# Nanobody variants against a CoA-binding domain-containing protein

Target, a CoA-binding domain-containing protein: MTELRQPSEIAQALSQSKVVAVVGFHHDPMKPAHYVPEYLSRQGYTVIPVNPSLAERGQSFFGQKAVSSLAEIATPVDIVEVFRRSDKVPEHLPDILSMSPAPRLVWMQQGIRNEAVARTLHEAGIDVVQDRCMLTDHRGLL

Starting nanobody, numbered sequentially along the chain: DVQLVESGGGLVQPGGSLRLSCAASESLANIKNLAWYRQGPGEQRELVAVIGKKNFAAYADSVKGRFTISRDNAKNMVYLLMSNLRPEDTAVYYCNRVRAEPWGQGTQVTVSS

Structure prediction before any mutation:
């Protein structure tokens, strides 16, 4: 089983998590890569924006400084939320697989699916959600 | 407990090529994710390439387009073909299962003019 699909599994992962790193975070509030993380921040999650351009500009969102890569995050991360096109997701595997401690879950947002990445993550002991929206699932399951 | 032994390192000039080898003590057919890591002087070990089932491979940005990871399950070998080498590639290179211990001795690659 390469991904979480049962509502109870997803609900448990969301309720047990506190820190979300958002790969492909976007500065525009009208984009899902902004307003989904914003929703999570309002629900009490620590949300760390990951975007090289925003980090270079020294920008902060939701009380957290943007970082250029997952490798720059010094604190444990529970969920890596991915807003990158399916063919770009593999670019982040080396960083994800190098995180210590490992994230509990990698969440590929709605419209994002990569079976090779999911298989690699699962076999490395990291849970995966694909093609789902964290905002929709959080509102619907919690 | 699979043991993985690295070899093929050496001294090479910038722009040169080198192939690292990793010999496994048991069949790789049952081992899903294999990776090459490197550790430069005073640096933390970093993952540079990973290879999974069906030869899906992913690379760190610093080596993408220059390094190629491959595996030969019949020979129980993992390889790292390094081309267009730079002084920054100087490191001890390790082969391992992803997120596994222990580490082997590694093989030293030195890129020097």
């Amino acid at each position: 089983m390469t991904e979480l699909r049962q509502p109870s599994e997803i609900a448990q992962a969301l309720s047990q998590s506190k820190v979300v790193a958002v790969v492909g975070f976007h500065h525009d509030p009208m984009k899902p890569a902004h307003y989904v993380p914003e929703y999570l921040s309002r629900q009490g999650y620590t949300v760390i924006p990951v975007n090289p351009s925003l980090a270079e500009r020294g920008q902060s969102f939701f009380g957290q400084k943007a970082v250029s890569s997952l490798a720059e995050i010094a604190t444990p991360v529970d969920i890596v939320e991915v807003f990158r096109r399916s063919d770009k997701v593999p670019e982040h595997l080396p960083d994800i697989l190098s995180m210590s401690p490992a994230p509990r879950l990698v969440w590929m947002q709605q419209g994002i699916r990569n079976e090779a990445v999911a298989r690699t993550l699962h076999e490395a002991g990291i849970d995966v959600v694909q093609d789902r929206c964290m905002l929709t699932d959080h509102r619907g399951l919690l | 407990d699979v043991q993985l032994v690295e070899s093929g390192g050496g001294l090479v000039q910038p722009g040169g090529s080198l192939r690292l080898s990793c010999a496994a003590s048991e069949s790789l057919a049952n081992i899903k994710n294999l990776a090459w890591y490197r550790q430069g002087p005073g640096e933390q070990r970093e993952l540079v390439a990973v290879i999974g089932k069906k030869n899906f491979a992913a690379y760190a940005d610093s080596v993408k387009g220059r390094f190629t990871i491959s595996r030969d399950n019949a020979k129980n070998m993992v390889y790292l073909l390094m081309s267009n080498l730079r002084p920054e590639d100087t490191a001890v290179y390790y082969c391992n299962r992803v997120r596994a211990e222990p580490w082997g001795q590694g093989t030293q690659v030195t890129v020097s003019s």

All structures and outcomes here are computed predictions, and none has been tested by experiment.

Variant 1. Asn33 to Val, in the binder's CDR1. In the starting design, which is the first reference, Asn33 rests against target Thr120 and hydrogen bonds to its backbone. The variant is predicted to bind better and becomes the reference. Val33 gives up the hydrogen bond but lies against both Thr120 and Glu123. Elsewhere, binder Phe56 reaches target Val117, while binder Leu47 loses target Leu97. A compact nonpolar side chain may fit this helical surface better than an amide, which must shed water to make its bond.

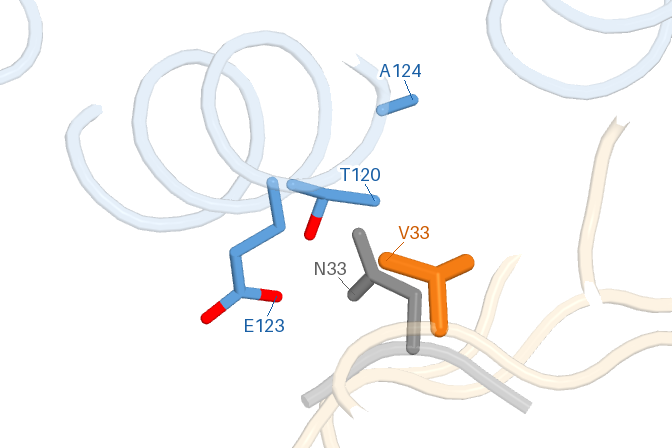
Asn33 to Val, with the old side chain in gray, the new one in orange, and target Thr120, Glu123 and Ala124 in blue. Here and below, any dashes link polar atoms that lie close in one sampled model; the text counts only contacts that most of the models share.

Variant 2. Phe56 to Tyr, in CDR2. The phenyl ring sits among target Pro90, Leu93, Ala116 and Val117, all nonpolar helix residues. The modelled interface after this substitution is far less stable, so Phe56 stays. No reliable placement emerges for the tyrosine variant, leaving no new contacts to inspect. One possibility is that the patch has neither room nor a polar partner for the added hydroxyl.

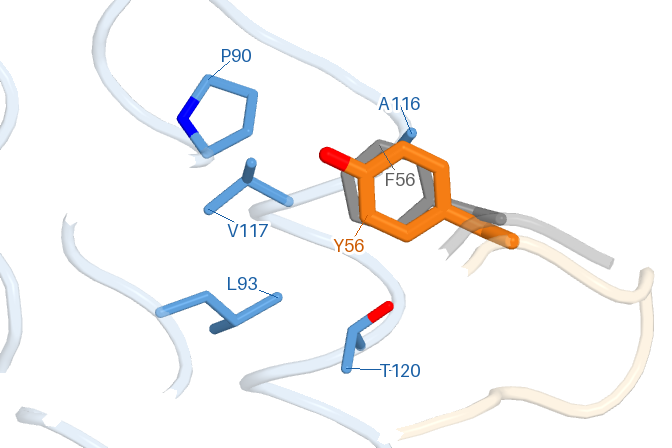
Phe56 to Tyr, shown with target Pro90, Leu93, Ala116, Val117 and Thr120.

Variant 3. Phe56 to Asp. This exchanges the ring lying on target Pro90, Leu93, Ala116 and Val117 for a short acidic side chain. Carrying Asp56, the computed complex appears much less stable than the reference, which is kept. The binding geometry is uncertain. Aspartate probably both removes most of the hydrophobic contact and brings a charge to a surface poorly suited to it.

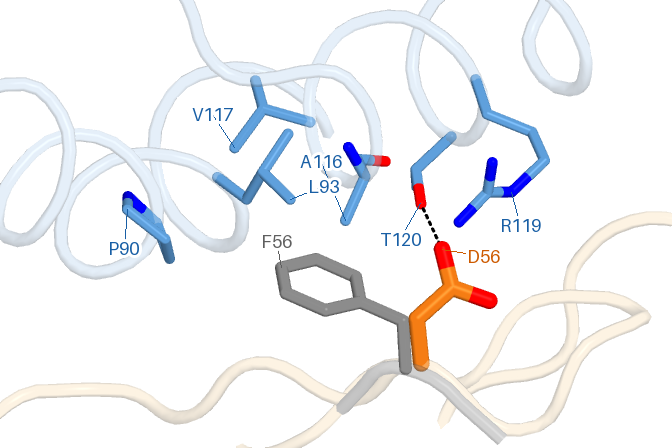
Phe56 to Asp, with nearby target residues including Pro90, Leu93, Val117 and Arg119.

Variant 4. Arg99 to Asn, in CDR3. Arg99 hydrogen bonds to the backbone of target Leu97 and leans on Ala102 in a target loop. With Asn99 in place, the nanobody is expected to bind less well, and Arg99 is retained. Asparagine only grazes Leu97 and Ala102, although binder Leu47 regains its contact with Leu97. The amide can donate hydrogen bonds, but it seems too short to deliver one where arginine does.

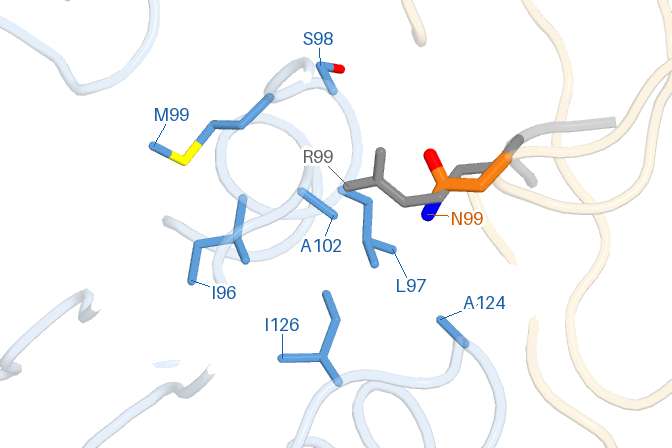
Arg99 to Asn, beside target residues including Ile96, Leu97, Met99 and Ala102.

Variant 5. Ala58 to Ile, in CDR2. The alanine methyl group touches target Leu93 and Pro94. In the predictions, this variant underperforms the reference by a wide margin and is set aside. It cannot be positioned on the target with confidence. Isoleucine suits the nonpolar character of these neighbours, so size is the likelier problem: a branched side chain may hold apart surfaces that alanine lets meet.

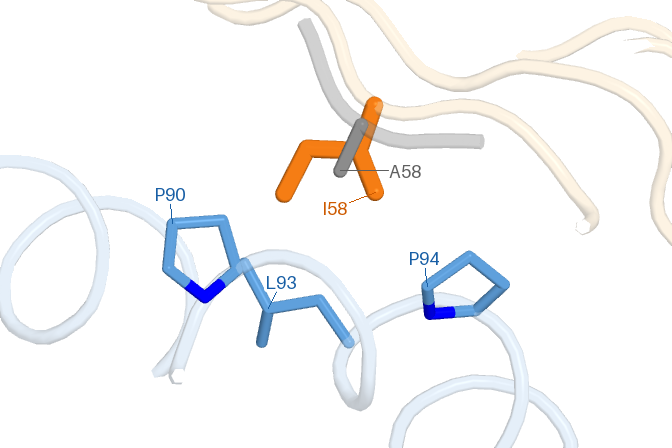
Ala58 to Ile, shown with target Pro90, Leu93 and Pro94.

Variant 6. Lys54 to Asp, in CDR2. Lys54 lies close to target Arg119, and both carry a positive charge. Against the reference, predicted binding is far better, and Asp54 is carried forward alongside Val33. Asp54 forms a salt bridge with Arg119, and the backbone of binder Lys53 gains a hydrogen bond to target Glu123. The size of the gain probably reflects two effects in one substitution, since reversing the charge removes a repulsion and adds an attraction.

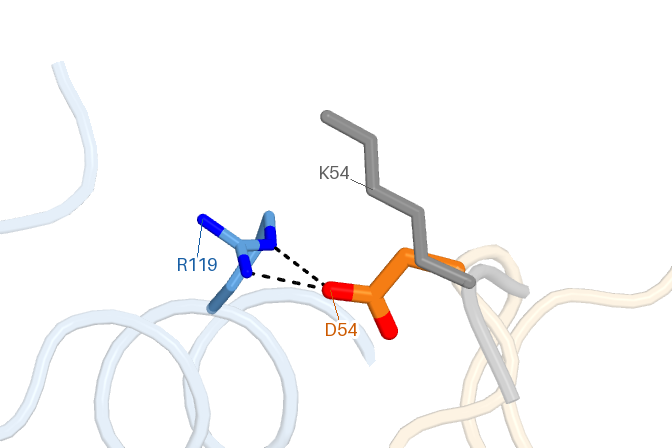
Lys54 to Asp, next to target Arg119.

Variant 7. Asp54 to Leu. The aspartate being replaced is the salt-bridge partner of target Arg119. The interface after this substitution is predicted to be less stable, so Asp54 remains. Leucine still lies against Arg119 but cannot pair with its charge. Taken together, lysine, leucine and aspartate suggest that avoiding repulsion is only part of the benefit here, and that the negative charge itself contributes.

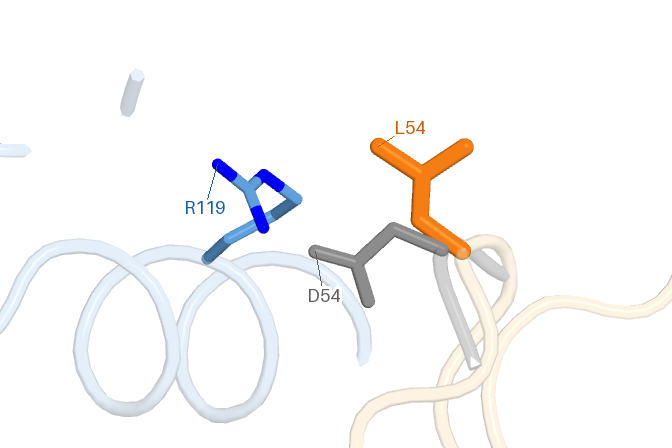
Asp54 to Leu, next to target Arg119.

Variant 8. Phe56 to Trp. A larger aromatic group replaces the ring that contacts target Pro90, Leu93, Ala116 and Val117. Carrying Trp56, the modelled complex appears far less stable than the reference, and the substitution is dropped. The prediction does not settle on a dependable arrangement. Aromatic character alone does not seem sufficient, and the two-ring indole may be too bulky for the space between these helix residues.

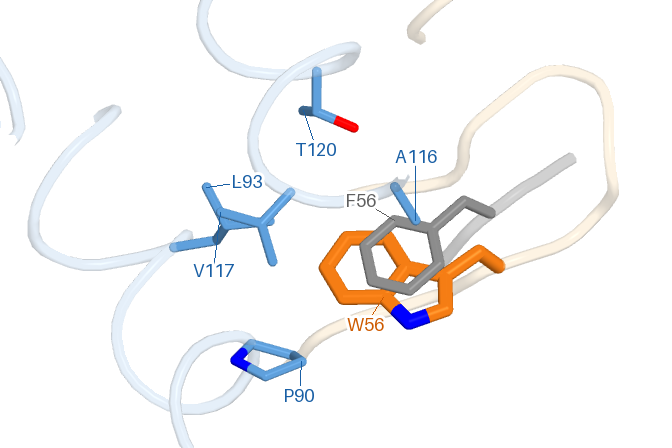
Phe56 to Trp, shown with target Pro90, Leu93, Ala116, Val117 and Thr120.

Variant 9. Val98 to Phe, in CDR3. Val98 makes a hydrophobic contact with target Leu97. With Phe98 in place, the nanobody is predicted to bind much worse, and the reference is unchanged. The ring keeps Leu97 and also reaches target Ala124, but binder Val33 loses its contact with target Thr120. Making room for the ring may shift the neighbouring CDR1, so an extra contact at one position need not improve the overall fit.

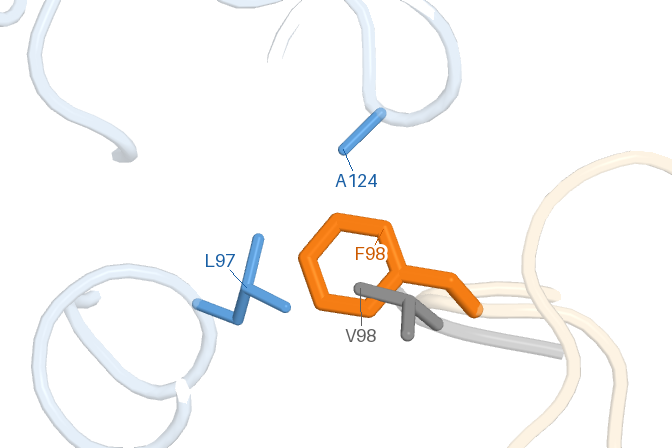
Val98 to Phe, beside target Leu97 and Ala124.

Variant 10. Phe56 to Leu. An aliphatic side chain replaces the ring on target Pro90, Leu93, Ala116 and Val117. The variant is computed to underperform the reference, so Phe56 is kept. Leucine touches the same target residues, though the hydrogen bond from the backbone of binder Lys53 to target Glu123 disappears. The loss is milder than with tyrosine, aspartate or tryptophan. Leucine plausibly offers suitable chemistry while filling the site less completely than a flat phenyl ring.

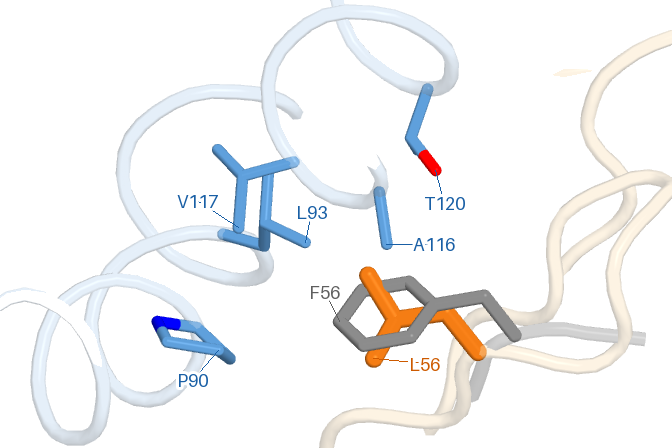
Phe56 to Leu, shown with target Pro90, Leu93, Ala116, Val117 and Thr120.

Variant 11. Gly52 to Thr, in CDR2. Gly52 has only a glancing contact with target Glu123. Relative to the reference, predicted binding is far worse, and glycine stays. Thr52 just brushes target Thr120. Binder Lys32 gains a salt bridge with Glu123 and binder Leu47 meets target Leu97, but the Lys53 backbone bond to Glu123 is lost, as is the contact of binder Phe56 with target Val117. Glycine may permit a close approach or a loop shape that a branched side chain disturbs.

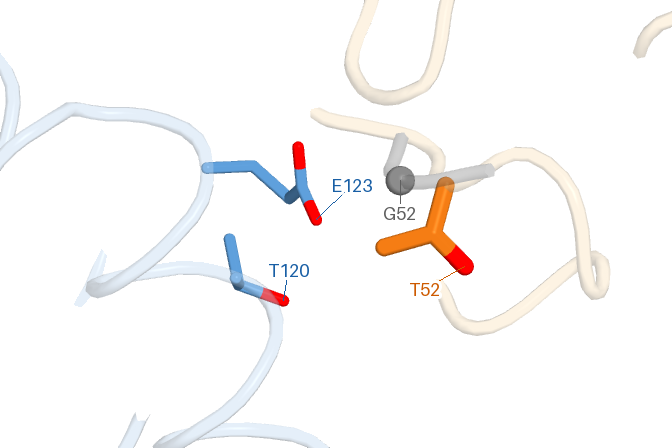
Gly52 to Thr, near target Thr120 and Glu123.

Variant 12. Arg99 to Ser. In the current reference, Arg99 hydrogen bonds to the backbone of target Ile96, Leu97 and Met99, and lies against Leu97 and Ala102. The modelled interface after this substitution is less stable, and Arg99 is again retained. Serine makes only faint contact with Leu97. Binder Val33 picks up target Ala124 and binder Leu47 picks up Leu97, without making up the difference. As with asparagine, the side chain probably lacks the reach to bond with the target backbone.

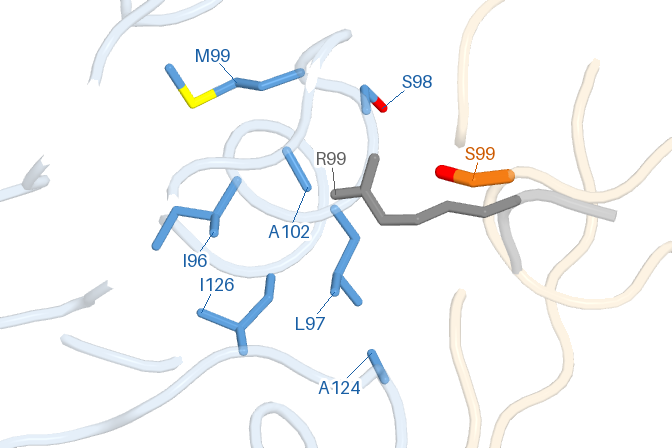
Arg99 to Ser, beside target residues including Ile96, Leu97, Met99 and Ala102.

Variant 13. Lys53 to Ser, in CDR2. Lys53 rests against target Glu123 and hydrogen bonds to it through the binder backbone. Carrying Ser53, the predicted complex appears far more stable, and this variant, which also has Val33 and Asp54, becomes the reference. Serine keeps the backbone bond and adds a side-chain hydrogen bond to Glu123, while binder Val50 gains contact with target Leu93. Lysine shows no salt bridge here despite its opposite charge, so a short hydroxyl side chain may simply be better placed to meet the glutamate.

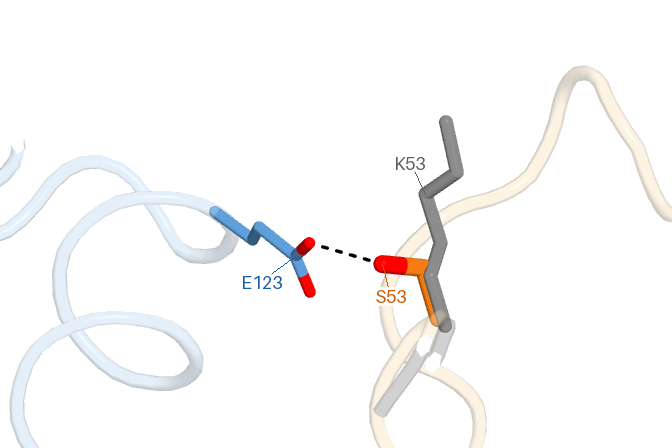
Lys53 to Ser, next to target Glu123.

Variant 14. Ser53 to Tyr. Ser53 holds target Glu123 through both its backbone and its side chain. With Tyr53 in place, the nanobody is expected to bind far worse, so Ser53 stays. Tyrosine makes no consistent contact with the target, and binder Val50 loses target Leu93. Both residues carry a hydroxyl, but tyrosine holds it at the far end of a rigid ring, probably too distant and too bulky to reproduce the serine geometry.

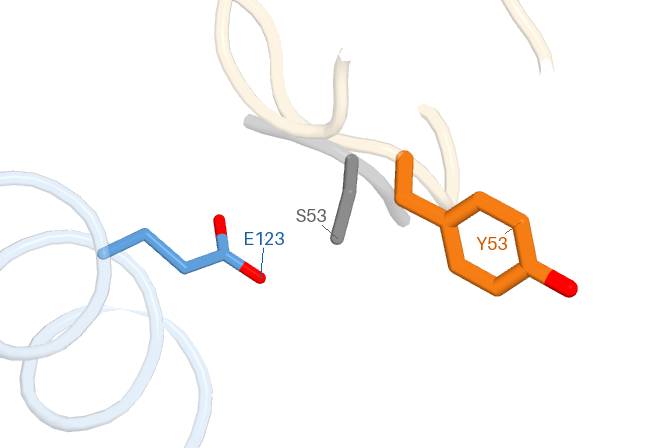
Ser53 to Tyr, next to target Glu123.

Variant 15. Asn55 to Asp, in CDR2. Asn55 has no persistent contact with the target. The variant roughly matches the reference in the predictions and is not carried forward. Asp55 also finds no lasting partner. The contrast with neighbouring Asp54 suggests that a negative charge helps this loop where it can pair with a particular target residue.

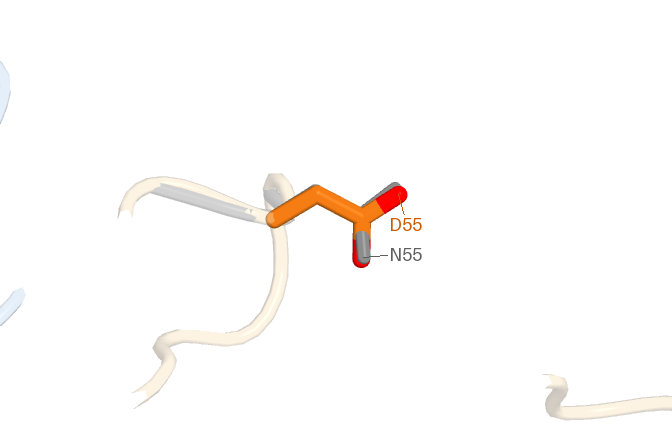
Asn55 to Asp, with no target residue close enough to be drawn.

The best design overall is variant 13, which combines Asn33 to Val, Lys53 to Ser and Lys54 to Asp. It is predicted to bind far better than the starting nanobody, and its interface is modelled with confidence.

Final sequence: DVQLVESGGGLVQPGGSLRLSCAASESLANIKVLAWYRQGPGEQRELVAVIGSDNFAAYADSVKGRFTISRDNAKNMVYLLMSNLRPEDTAVYYCNRVRAEPWGQGTQVTVSS

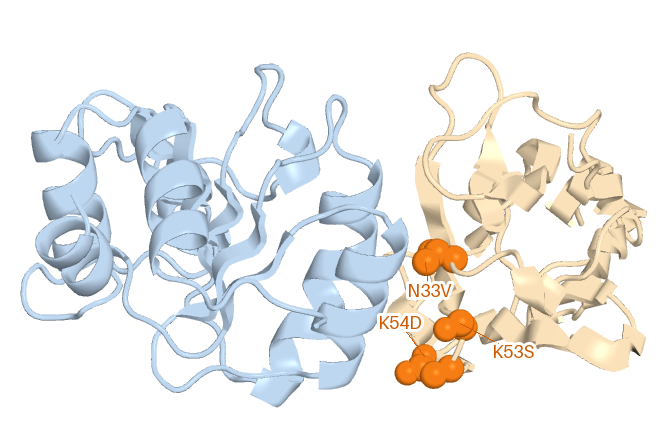
The whole final complex, with the target in pale blue, the binder in pale orange, and binder Val33, Ser53 and Asp54 as orange spheres.

The predictions favor a binder that covers the target's nonpolar helical surface closely and supplies specific partners for the charged residues beside it. CDR2 carries much of this interface. Binder Phe56 sits on target Pro90, Ala116 and Val117, and phenylalanine is preferred to every alternative tried there. A small Ala58 suits target Leu93 and Pro94. Position 54 favors an acid facing target Arg119, and position 53 a short hydrogen bond donor for target Glu123. Glycine is preferred to threonine at position 52 despite making almost no contact itself.

Outside CDR2, the predictions favor compact nonpolar side chains at binder position 33, against target Thr120, Glu123 and Ala124, and at position 98, against target Leu97. Position 99 favors a long arginine that reaches the target backbone, although its partner varies between models and is Ala124 in the final one. Binder Lys32, Leu47 and Val50 also touch the target, and Lys64 forms a salt bridge with target Glu91, but no variant tests these positions.

The predictions argue against added bulk at binder positions 52, 53, 56, 58 and 98, polar groups at position 56, a positive charge near target Arg119, and a short side chain in place of binder Arg99.